# Side-chain swaps in a minibinder against S-(hydroxymethyl)glutathione synthase

The binder covers a surface of S-(hydroxymethyl)glutathione synthase from Bacilli that is built mostly from strands, with loops and a little helix alongside. Nonpolar patches lie there among serines, amides and positively charged side chains. The 77-residue minibinder meets them mainly through its third helix.

Target sequence: MLKGSCLCKAVTYTLDEELSELVFCHCSFCRKATASAYTVNAKVSSKNLVLHGKEKLVTYSSSPGKQRYYCQNCHSQIFTVQENIPEVCALKLGTIDECNQNLQTIPKRHIFQDPAFSWLLDK

Starting binder: LDDILKEFFGDYDSEHAKEAMRAVLKYQVKKYAKRKGLGDKLKVKDYSKEELREIIRENKPHFEDILHDFMVFPPKG

Predicted starting complex, target first:
Amino acid sequence: MLKGSCLCKAVTYTLDEELSELVFCHCSFCRKATASAYTVNAKVSSKNLVLHGKEKLVTYSSSPGKQRYYCQNCHSQIFTVQENIPEVCALKLGTIDECNQNLQTIPKRHIFQDPAFSWLLDK
Amino acid sequence: LDDILKEFFGDYDSEHAKEAMRAVLKYQVKKYAKRKGLGDKLKVKDYSKEELREIIRENKPHFEDILHDFMVFPPKG
Repeated sequence: MLKGSCLCKAVTYTLDEELSELVFCHCSFCRKATASAYTVNAKVSSKNLVLHGKEKLVTYSSSPGKQRYYCQNCHSQIFTVQENIPEVCALKLGTIDECNQNLQTIPKRHIFQDPAFSWLLDK
Repeated sequence: LDDILKEFFGDYDSEHAKEAMRAVLKYQVKKYAKRKGLGDKLKVKDYSKEELREIIRENKPHFEDILHDFMVFPPKG
């Protein structure tokens, strides 16, 4: 069981699915969308992600065929969708409140790292 | 078309990823035409390979934005 929410709690969710991999995306759009060094993402089945307050979500089409979903009040990004595969989404794991699964032990992968922005990382 | 995208981003086994990448290129071609005042030159086929390379280079972040999800979505198991 995994539960999460936006900052202001207007949008909450539960996920009835175990996560198989964490993907850390360092691309410029992920950085700008969160004002952070990267997003942490997991593939989830859209049917297993139960949203409460979904009418409070707004979307931004960051590229054709892609939507980033945010809380309209506090602007937390919750997930992204590719319109041609609506049965899955990329959940933004910074929004987790509780998780029964031990996430320390699952595989992790970094994508789109940029050496010009290595200063964003404490390494 | 796919050859040029493969040049920049490699080969992907997912047809959904290829379709999404082509849609980004088509959109960026239209924006490029408007910016350059090329009104009738709105389709990918109307551009030389070098023009398409320029368009892709100028818009790499959008292609990475699309690939983000497809790289999140696989792995098998």

Every verdict on binding here comes from scoring a predicted interface, so structures and outcomes alike are computed, not measured. Each trial modifies the best design so far and is compared with it.

## Trial 1: L67F

Q: What happens when binder Leu67, in helix 3, becomes aromatic?

A: The swap is predicted to be neutral and is not kept. Phenylalanine rests against target Phe112 as leucine does, suggesting that either nonpolar group serves. Neighbouring binder residues gain some contacts and lose others.

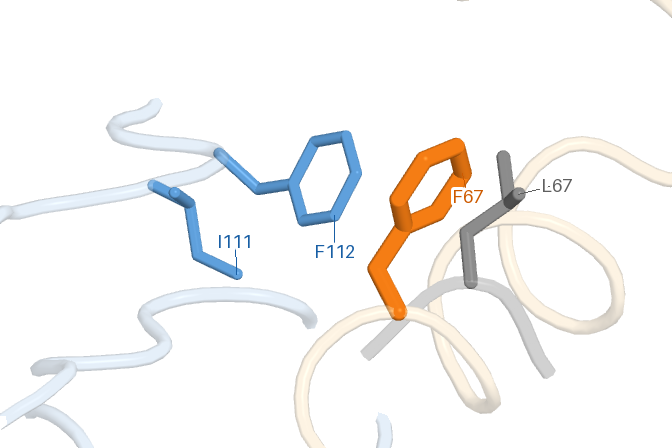
L67F beside target Ile111 and Phe112, with the old side chain gray, the new one orange and target residues blue. In every panel, a dashed line is a polar contact in that particular model; some don't hold up in repeat predictions, and the text doesn't count them.

## Trial 2: D65Y/D69L

Q: How do tyrosine and leucine compare with two aspartates in binder helix 3?

A: The variant scores far below the start and is dropped. Binder Asp65 forms salt bridges with target Lys66 and Arg68 and hydrogen bonds with Ser62 and Ser63. Binder Asp69 also pairs with target Lys66 and hydrogen-bonds to Thr80 and Gln82. The replacements cannot be placed reliably, but removing both negative charges probably dismantles this network.

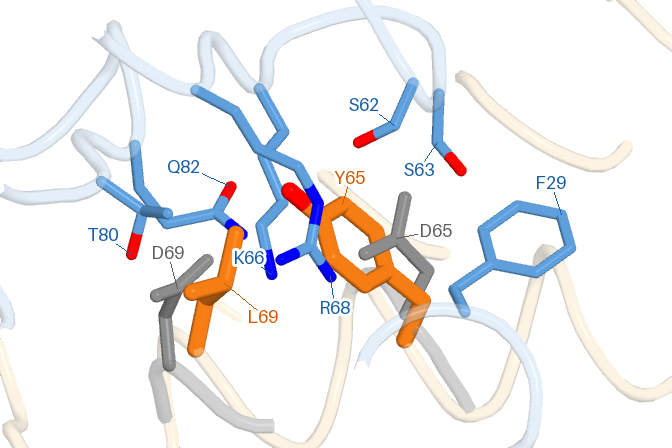
D65Y/D69L overlaid on the earlier pose, among target residues including Lys66, Arg68 and Gln82.

## Trial 3: D65E/F70E/M71Y

Q: What follows from two glutamates and a tyrosine in binder helix 3?

A: Predicted affinity is lower, so the start stays. The swaps lengthen Asp65, put a charge where Phe70 meets target Gln82 and Ile85, and enlarge Met71 beside target Ile111 and Phe112. Any of these could be responsible, and the variant's pose is uncertain.

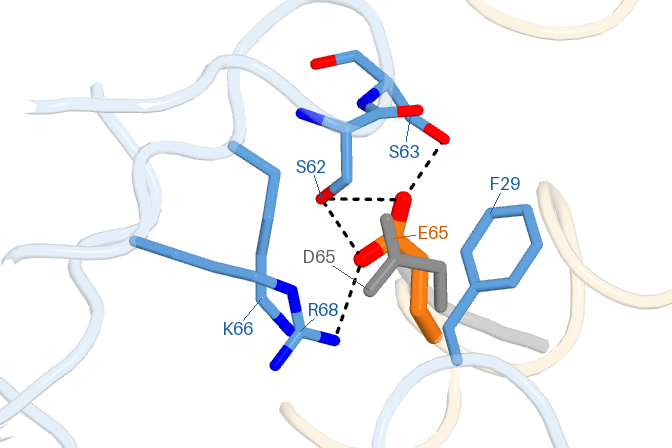
D65E with target Phe29, Ser62, Ser63, Lys66 and Arg68.

## Trial 4: F70I

Q: How does isoleucine fare in place of binder Phe70?

A: The modelled interface deteriorates, and phenylalanine is retained. Its ring lies against target Gln82 and Ile85. Isoleucine has no dependable placement, but the result suggests that nonpolar character alone is insufficient and that the ring's size or flatness matters.

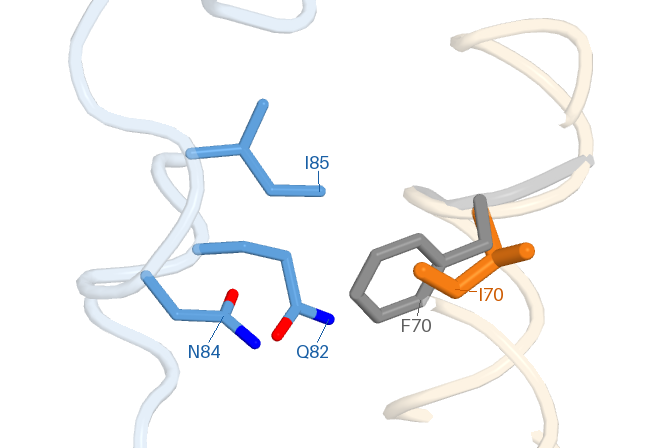
F70I near target Gln82, Asn84 and Ile85.

## Trial 5: V72L

Q: What does an extra carbon do at binder Val72, late in helix 3?

A: The variant scores level with the start, which is retained. Leucine keeps valine's contacts with target Val23, Asn41 and Ala90 but gives up Ala42 and Lys43, while other binder residues lose contacts with target Gln82. This patch of strands seems to accept more than one aliphatic shape.

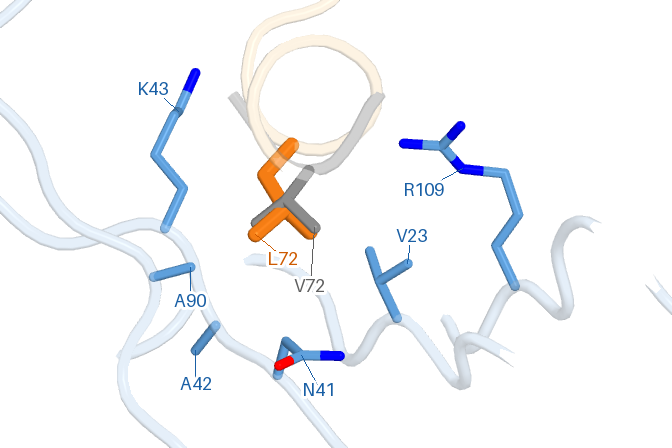
V72L among target Val23, Asn41, Ala42, Lys43, Ala90 and Arg109.

## Trial 6: H62F

Q: What comes of exchanging binder His62, in helix 3, for a nonpolar ring?

A: Predicted affinity is about the same, and histidine stays. Phenylalanine preserves the packing against target Phe29 and the backbone hydrogen bond to Ser63. Histidine's side-chain hydrogen bonds to target Ser62 and Ser63 disappear, so they may contribute little overall.

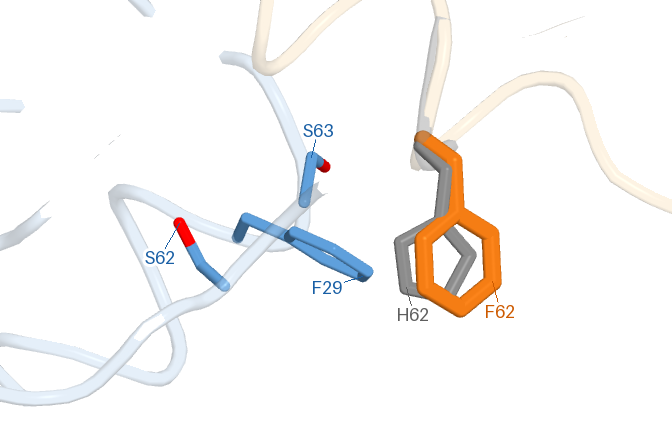
H62F beside target Phe29, Ser62 and Ser63.

## Trial 7: M71P

Q: How does binder helix 3 respond to proline in place of Met71?

A: The swap is predicted to be neutral and is set aside. Methionine contacts target Ile111 and Phe112, with a backbone hydrogen bond to Arg109, whereas proline only grazes target Lys43 and Arg109. The contacts do not explain why these losses cost so little.

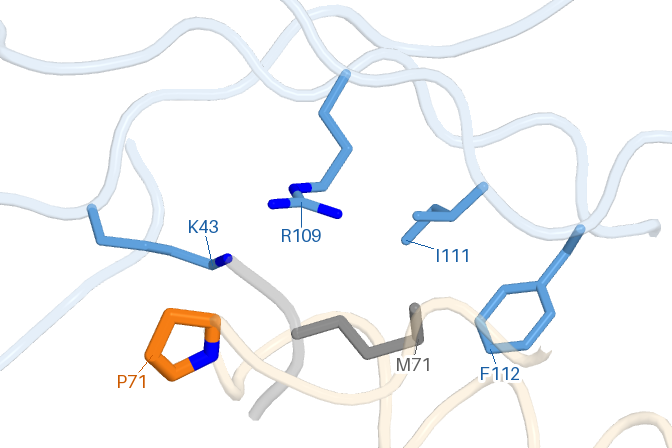
M71P with target Lys43, Arg109, Ile111 and Phe112.

## Trial 8: A20K/A23I

Q: What if two alanines in binder helix 2 become lysine and isoleucine?

A: The pair is predicted to be deleterious and is dropped. Binder Ala20 only brushes target Gln82 and Asn84, and binder Ala23 makes no consistent contact. Larger side chains might crowd the interface or disturb the binder's fold, but no trustworthy pose is available to tell.

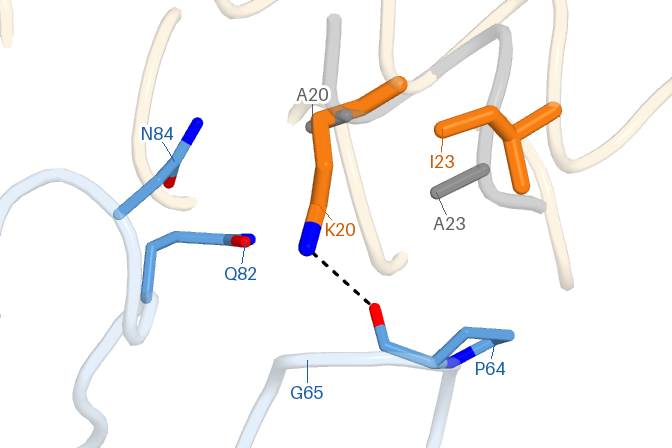
A20K/A23I near target Pro64, Gly65, Gln82 and Asn84.

## Trial 9: I66V

Q: What is the effect of trimming binder Ile66, in helix 3, to valine?

A: The variant scores above the start and becomes the best design so far. Isoleucine sits against target Ser63 and makes a backbone hydrogen bond to Gln82, while valine only skims these residues in this model. Contacts are lost elsewhere too, leaving the gain unexplained.

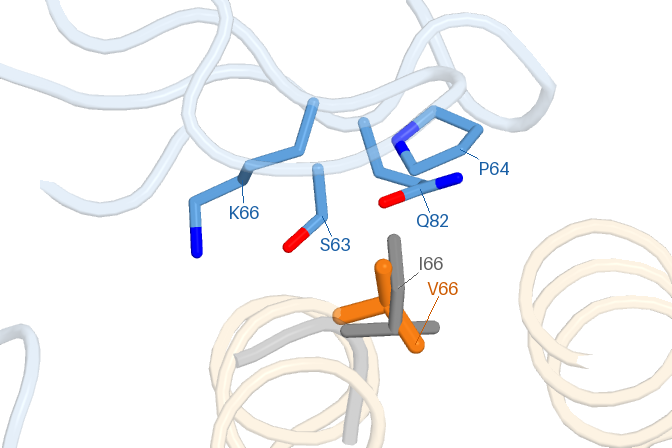
I66V with target Ser63, Pro64, Lys66 and Gln82.

## Trial 10: Y27E/P74Y

Q: How does the binder fare with glutamate in helix 2 and tyrosine in the loop after helix 3?

A: The modelled interface improves, and both swaps are carried forward. Binder Glu27 touches target Pro64, as tyrosine does. Binder Pro74 hardly reaches target Arg109, but its replacement leans on target Ile85, and binder Phe73 gains contacts with target Lys43 and Gln82. Removing proline may let the loop settle, although neither swap is tested alone.

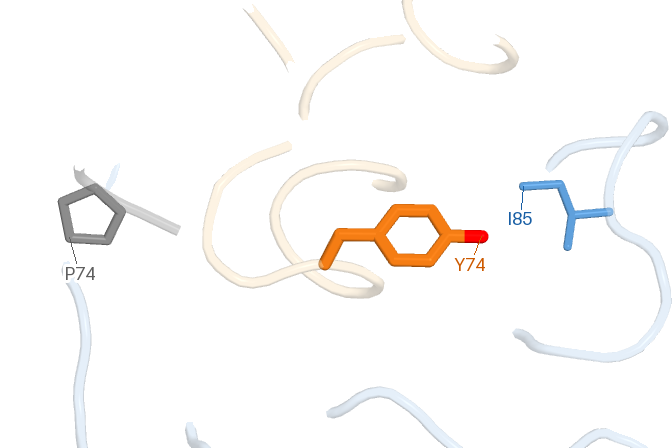
P74Y beside target Ile85, with the earlier binder overlaid on the variant's pose.

## Trial 11: D65K

Q: What does reversing the charge of binder Asp65 do?

A: Predicted affinity is far lower, so aspartate remains. Lysine cannot be positioned with confidence, but it would bring a positive charge to the site where aspartate pairs with target Lys66 and Arg68. Lost salt bridges and added repulsion are likely causes.

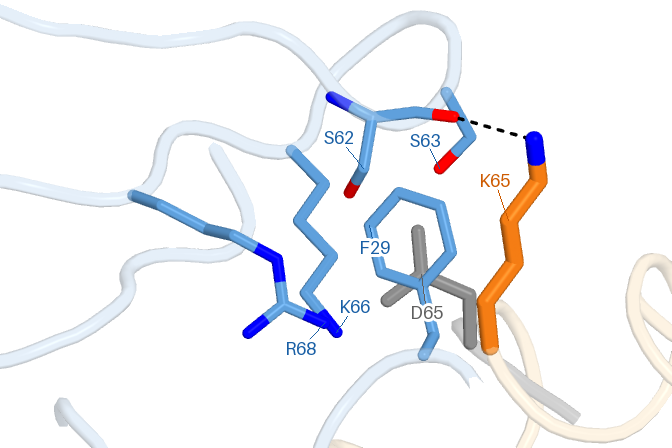
D65K with target Phe29, Ser62, Ser63, Lys66 and Arg68.

## Trial 12: H62E/P75D

Q: What results from acids at binder His62 and at Pro75 in its final loop?

A: The variant scores on a par with the best design so far and is not adopted. Binder Glu62 still contacts target Phe29 but lacks histidine's hydrogen bonds. Binder Asp75 gains a backbone hydrogen bond to target Arg109 while approaching the like charge of target Glu21, so the effects may cancel.

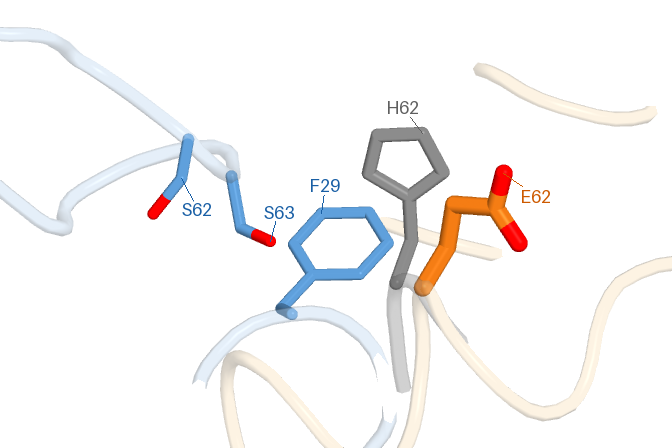
H62E beside target Phe29, Ser62 and Ser63.

## Trial 13: E64F/Y74M

Q: How do phenylalanine at binder Glu64, in helix 3, and methionine at Tyr74 perform?

A: Together they are predicted to be deleterious, and neither is kept. Phenylalanine meets target Phe112, as glutamate does. Methionine trades tyrosine's packing against target Ile85 for a backbone hydrogen bond to Arg109. These contacts do not reveal which swap is responsible.

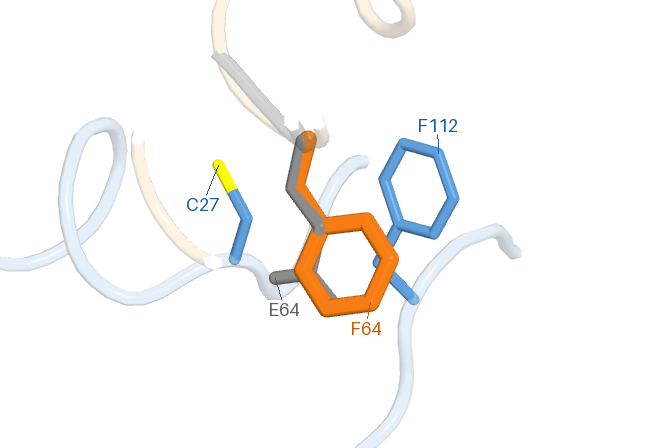
E64F near target Cys27 and Phe112.

## Trial 14: H68S

Q: What happens when binder His68, in helix 3, shrinks to serine?

A: Predicted affinity is higher, making this the best design so far. Histidine lies against target Cys25 and Cys30 and hydrogen-bonds to Asn41 and Lys92. Serine instead hydrogen-bonds to target Lys66 and touches Phe112. A small hydroxyl may fit this partly polar site more easily than a ring.

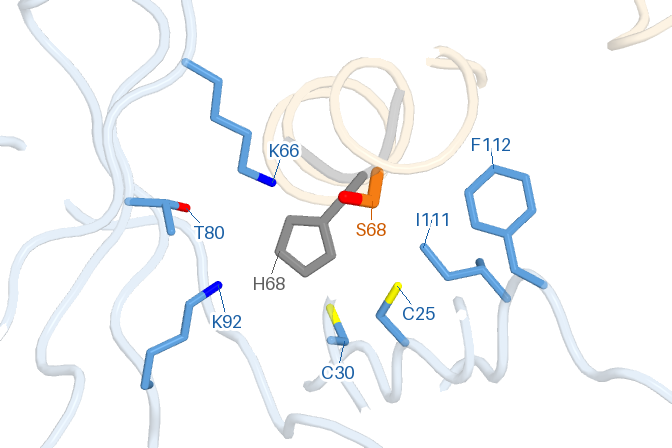
H68S among target residues including Cys25, Cys30, Lys66, Lys92 and Phe112.

## Trial 15: E64S

Q: What does serine do in place of binder Glu64?

A: The variant scores below the best design so far and is discarded. Both residues touch target Phe112, though the shorter serine may cover it less well. Elsewhere, binder Glu19 loses a hydrogen bond to target Asn84 and binder Phe70 gains contact with target Ile85, so the cause is uncertain.

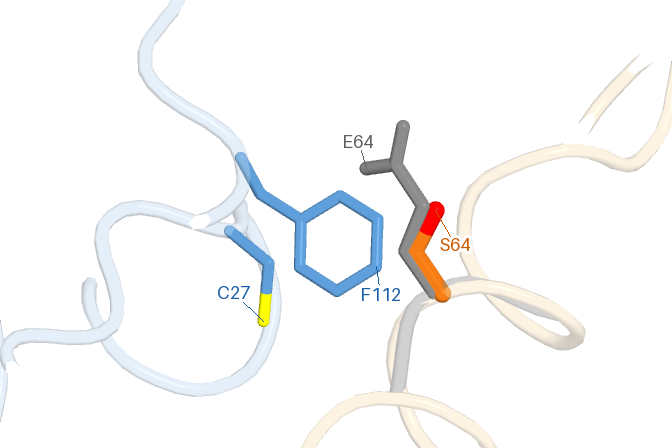
E64S near target Cys27 and Phe112.

## Trial 16: E64I/V72I/Y74S

Q: What follows from two isoleucines in binder helix 3 and a serine in the loop beyond?

A: The combination is predicted to be beneficial and is kept. Binder Ile64 reaches target Cys27 as well as Phe112. Binder Ile72 retains target Val23 and Asn41 and exchanges Ala42 and Lys43 for Ala90. Binder Ser74 makes only a glancing contact, while Pro75 settles against target Arg109. Better nonpolar packing is plausible, but no single swap can take the credit.

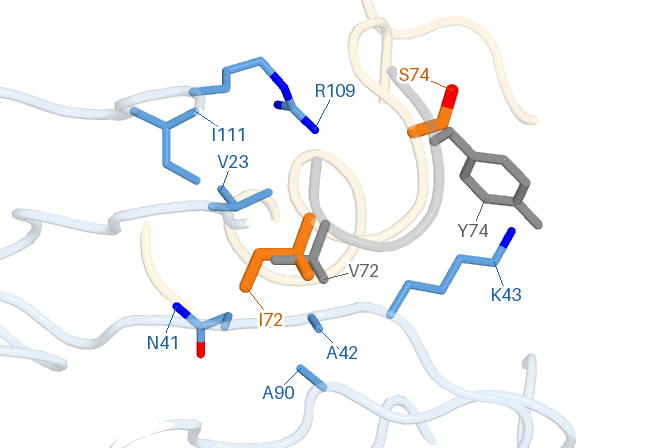
V72I/Y74S with target residues including Val23, Asn41, Ala90 and Arg109.

## Trial 17: I72S

Q: How does serine compare with binder Ile72?

A: The modelled interface deteriorates sharply, and isoleucine stays. Serine loses the packing against target Val23, Asn41 and Ala90, merely brushing Glu21 and Arg109. Binder Leu67 and Phe73 also lose contacts, suggesting that an aliphatic side chain here anchors its neighbours.

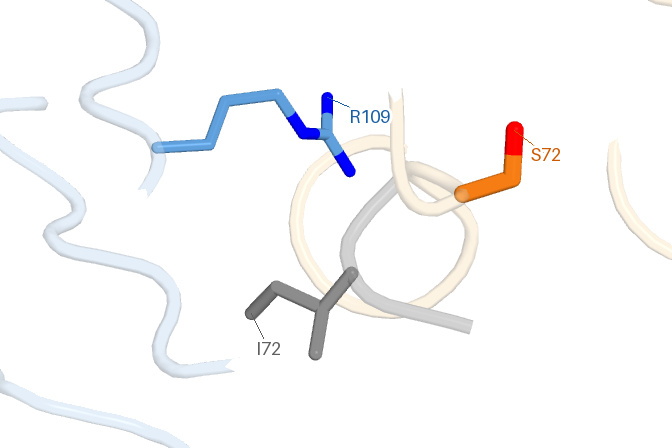
I72S near target Arg109, with the earlier binder overlaid on the variant's pose.

## What the predictions favor

The best design overall carries Y27E/E64I/I66V/H68S/V72I/P74S. It scores far above the start, and its interface is modelled with confidence.

Final binder: LDDILKEFFGDYDSEHAKEAMRAVLKEQVKKYAKRKGLGDKLKVKDYSKEELREIIRENKPHFIDVLSDFMIFSPKG

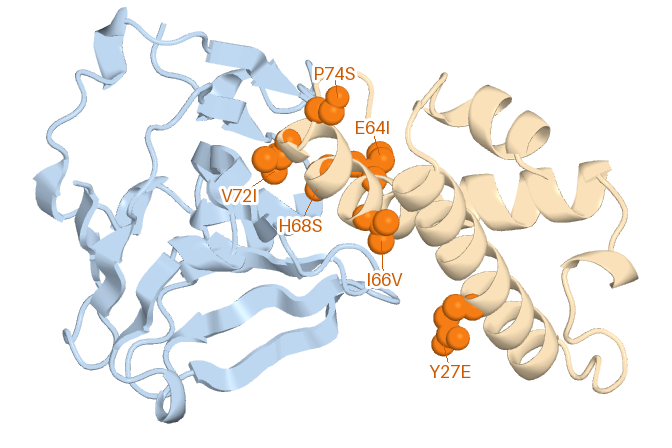
The final complex, with the target pale blue, the binder pale orange and side chains that differ from the start as orange spheres.

The predictions favor a third helix that combines acidic and nonpolar side chains. Binder Asp65 pairs with target Lys66 and Arg68, supported by binder Asp69, which is never changed alone. Binder position 72 suits valine, leucine or isoleucine against target Val23 and Asn41, and position 70 prefers phenylalanine to isoleucine. Binder Phe73 packs broadly, although no swap tests it.

Around this core, the models prefer the smaller valine at binder position 66 and serine at 68. Isoleucine at 64 is favored as part of a combination, while positions 62, 67 and 71 each tolerate a substitution. The predictions argue most strongly against lysine at 65, removing the acids at 65 and 69 together, and serine at 72. They also disfavor serine at 64 and the bulkier lysine and isoleucine pair at 20 and 23.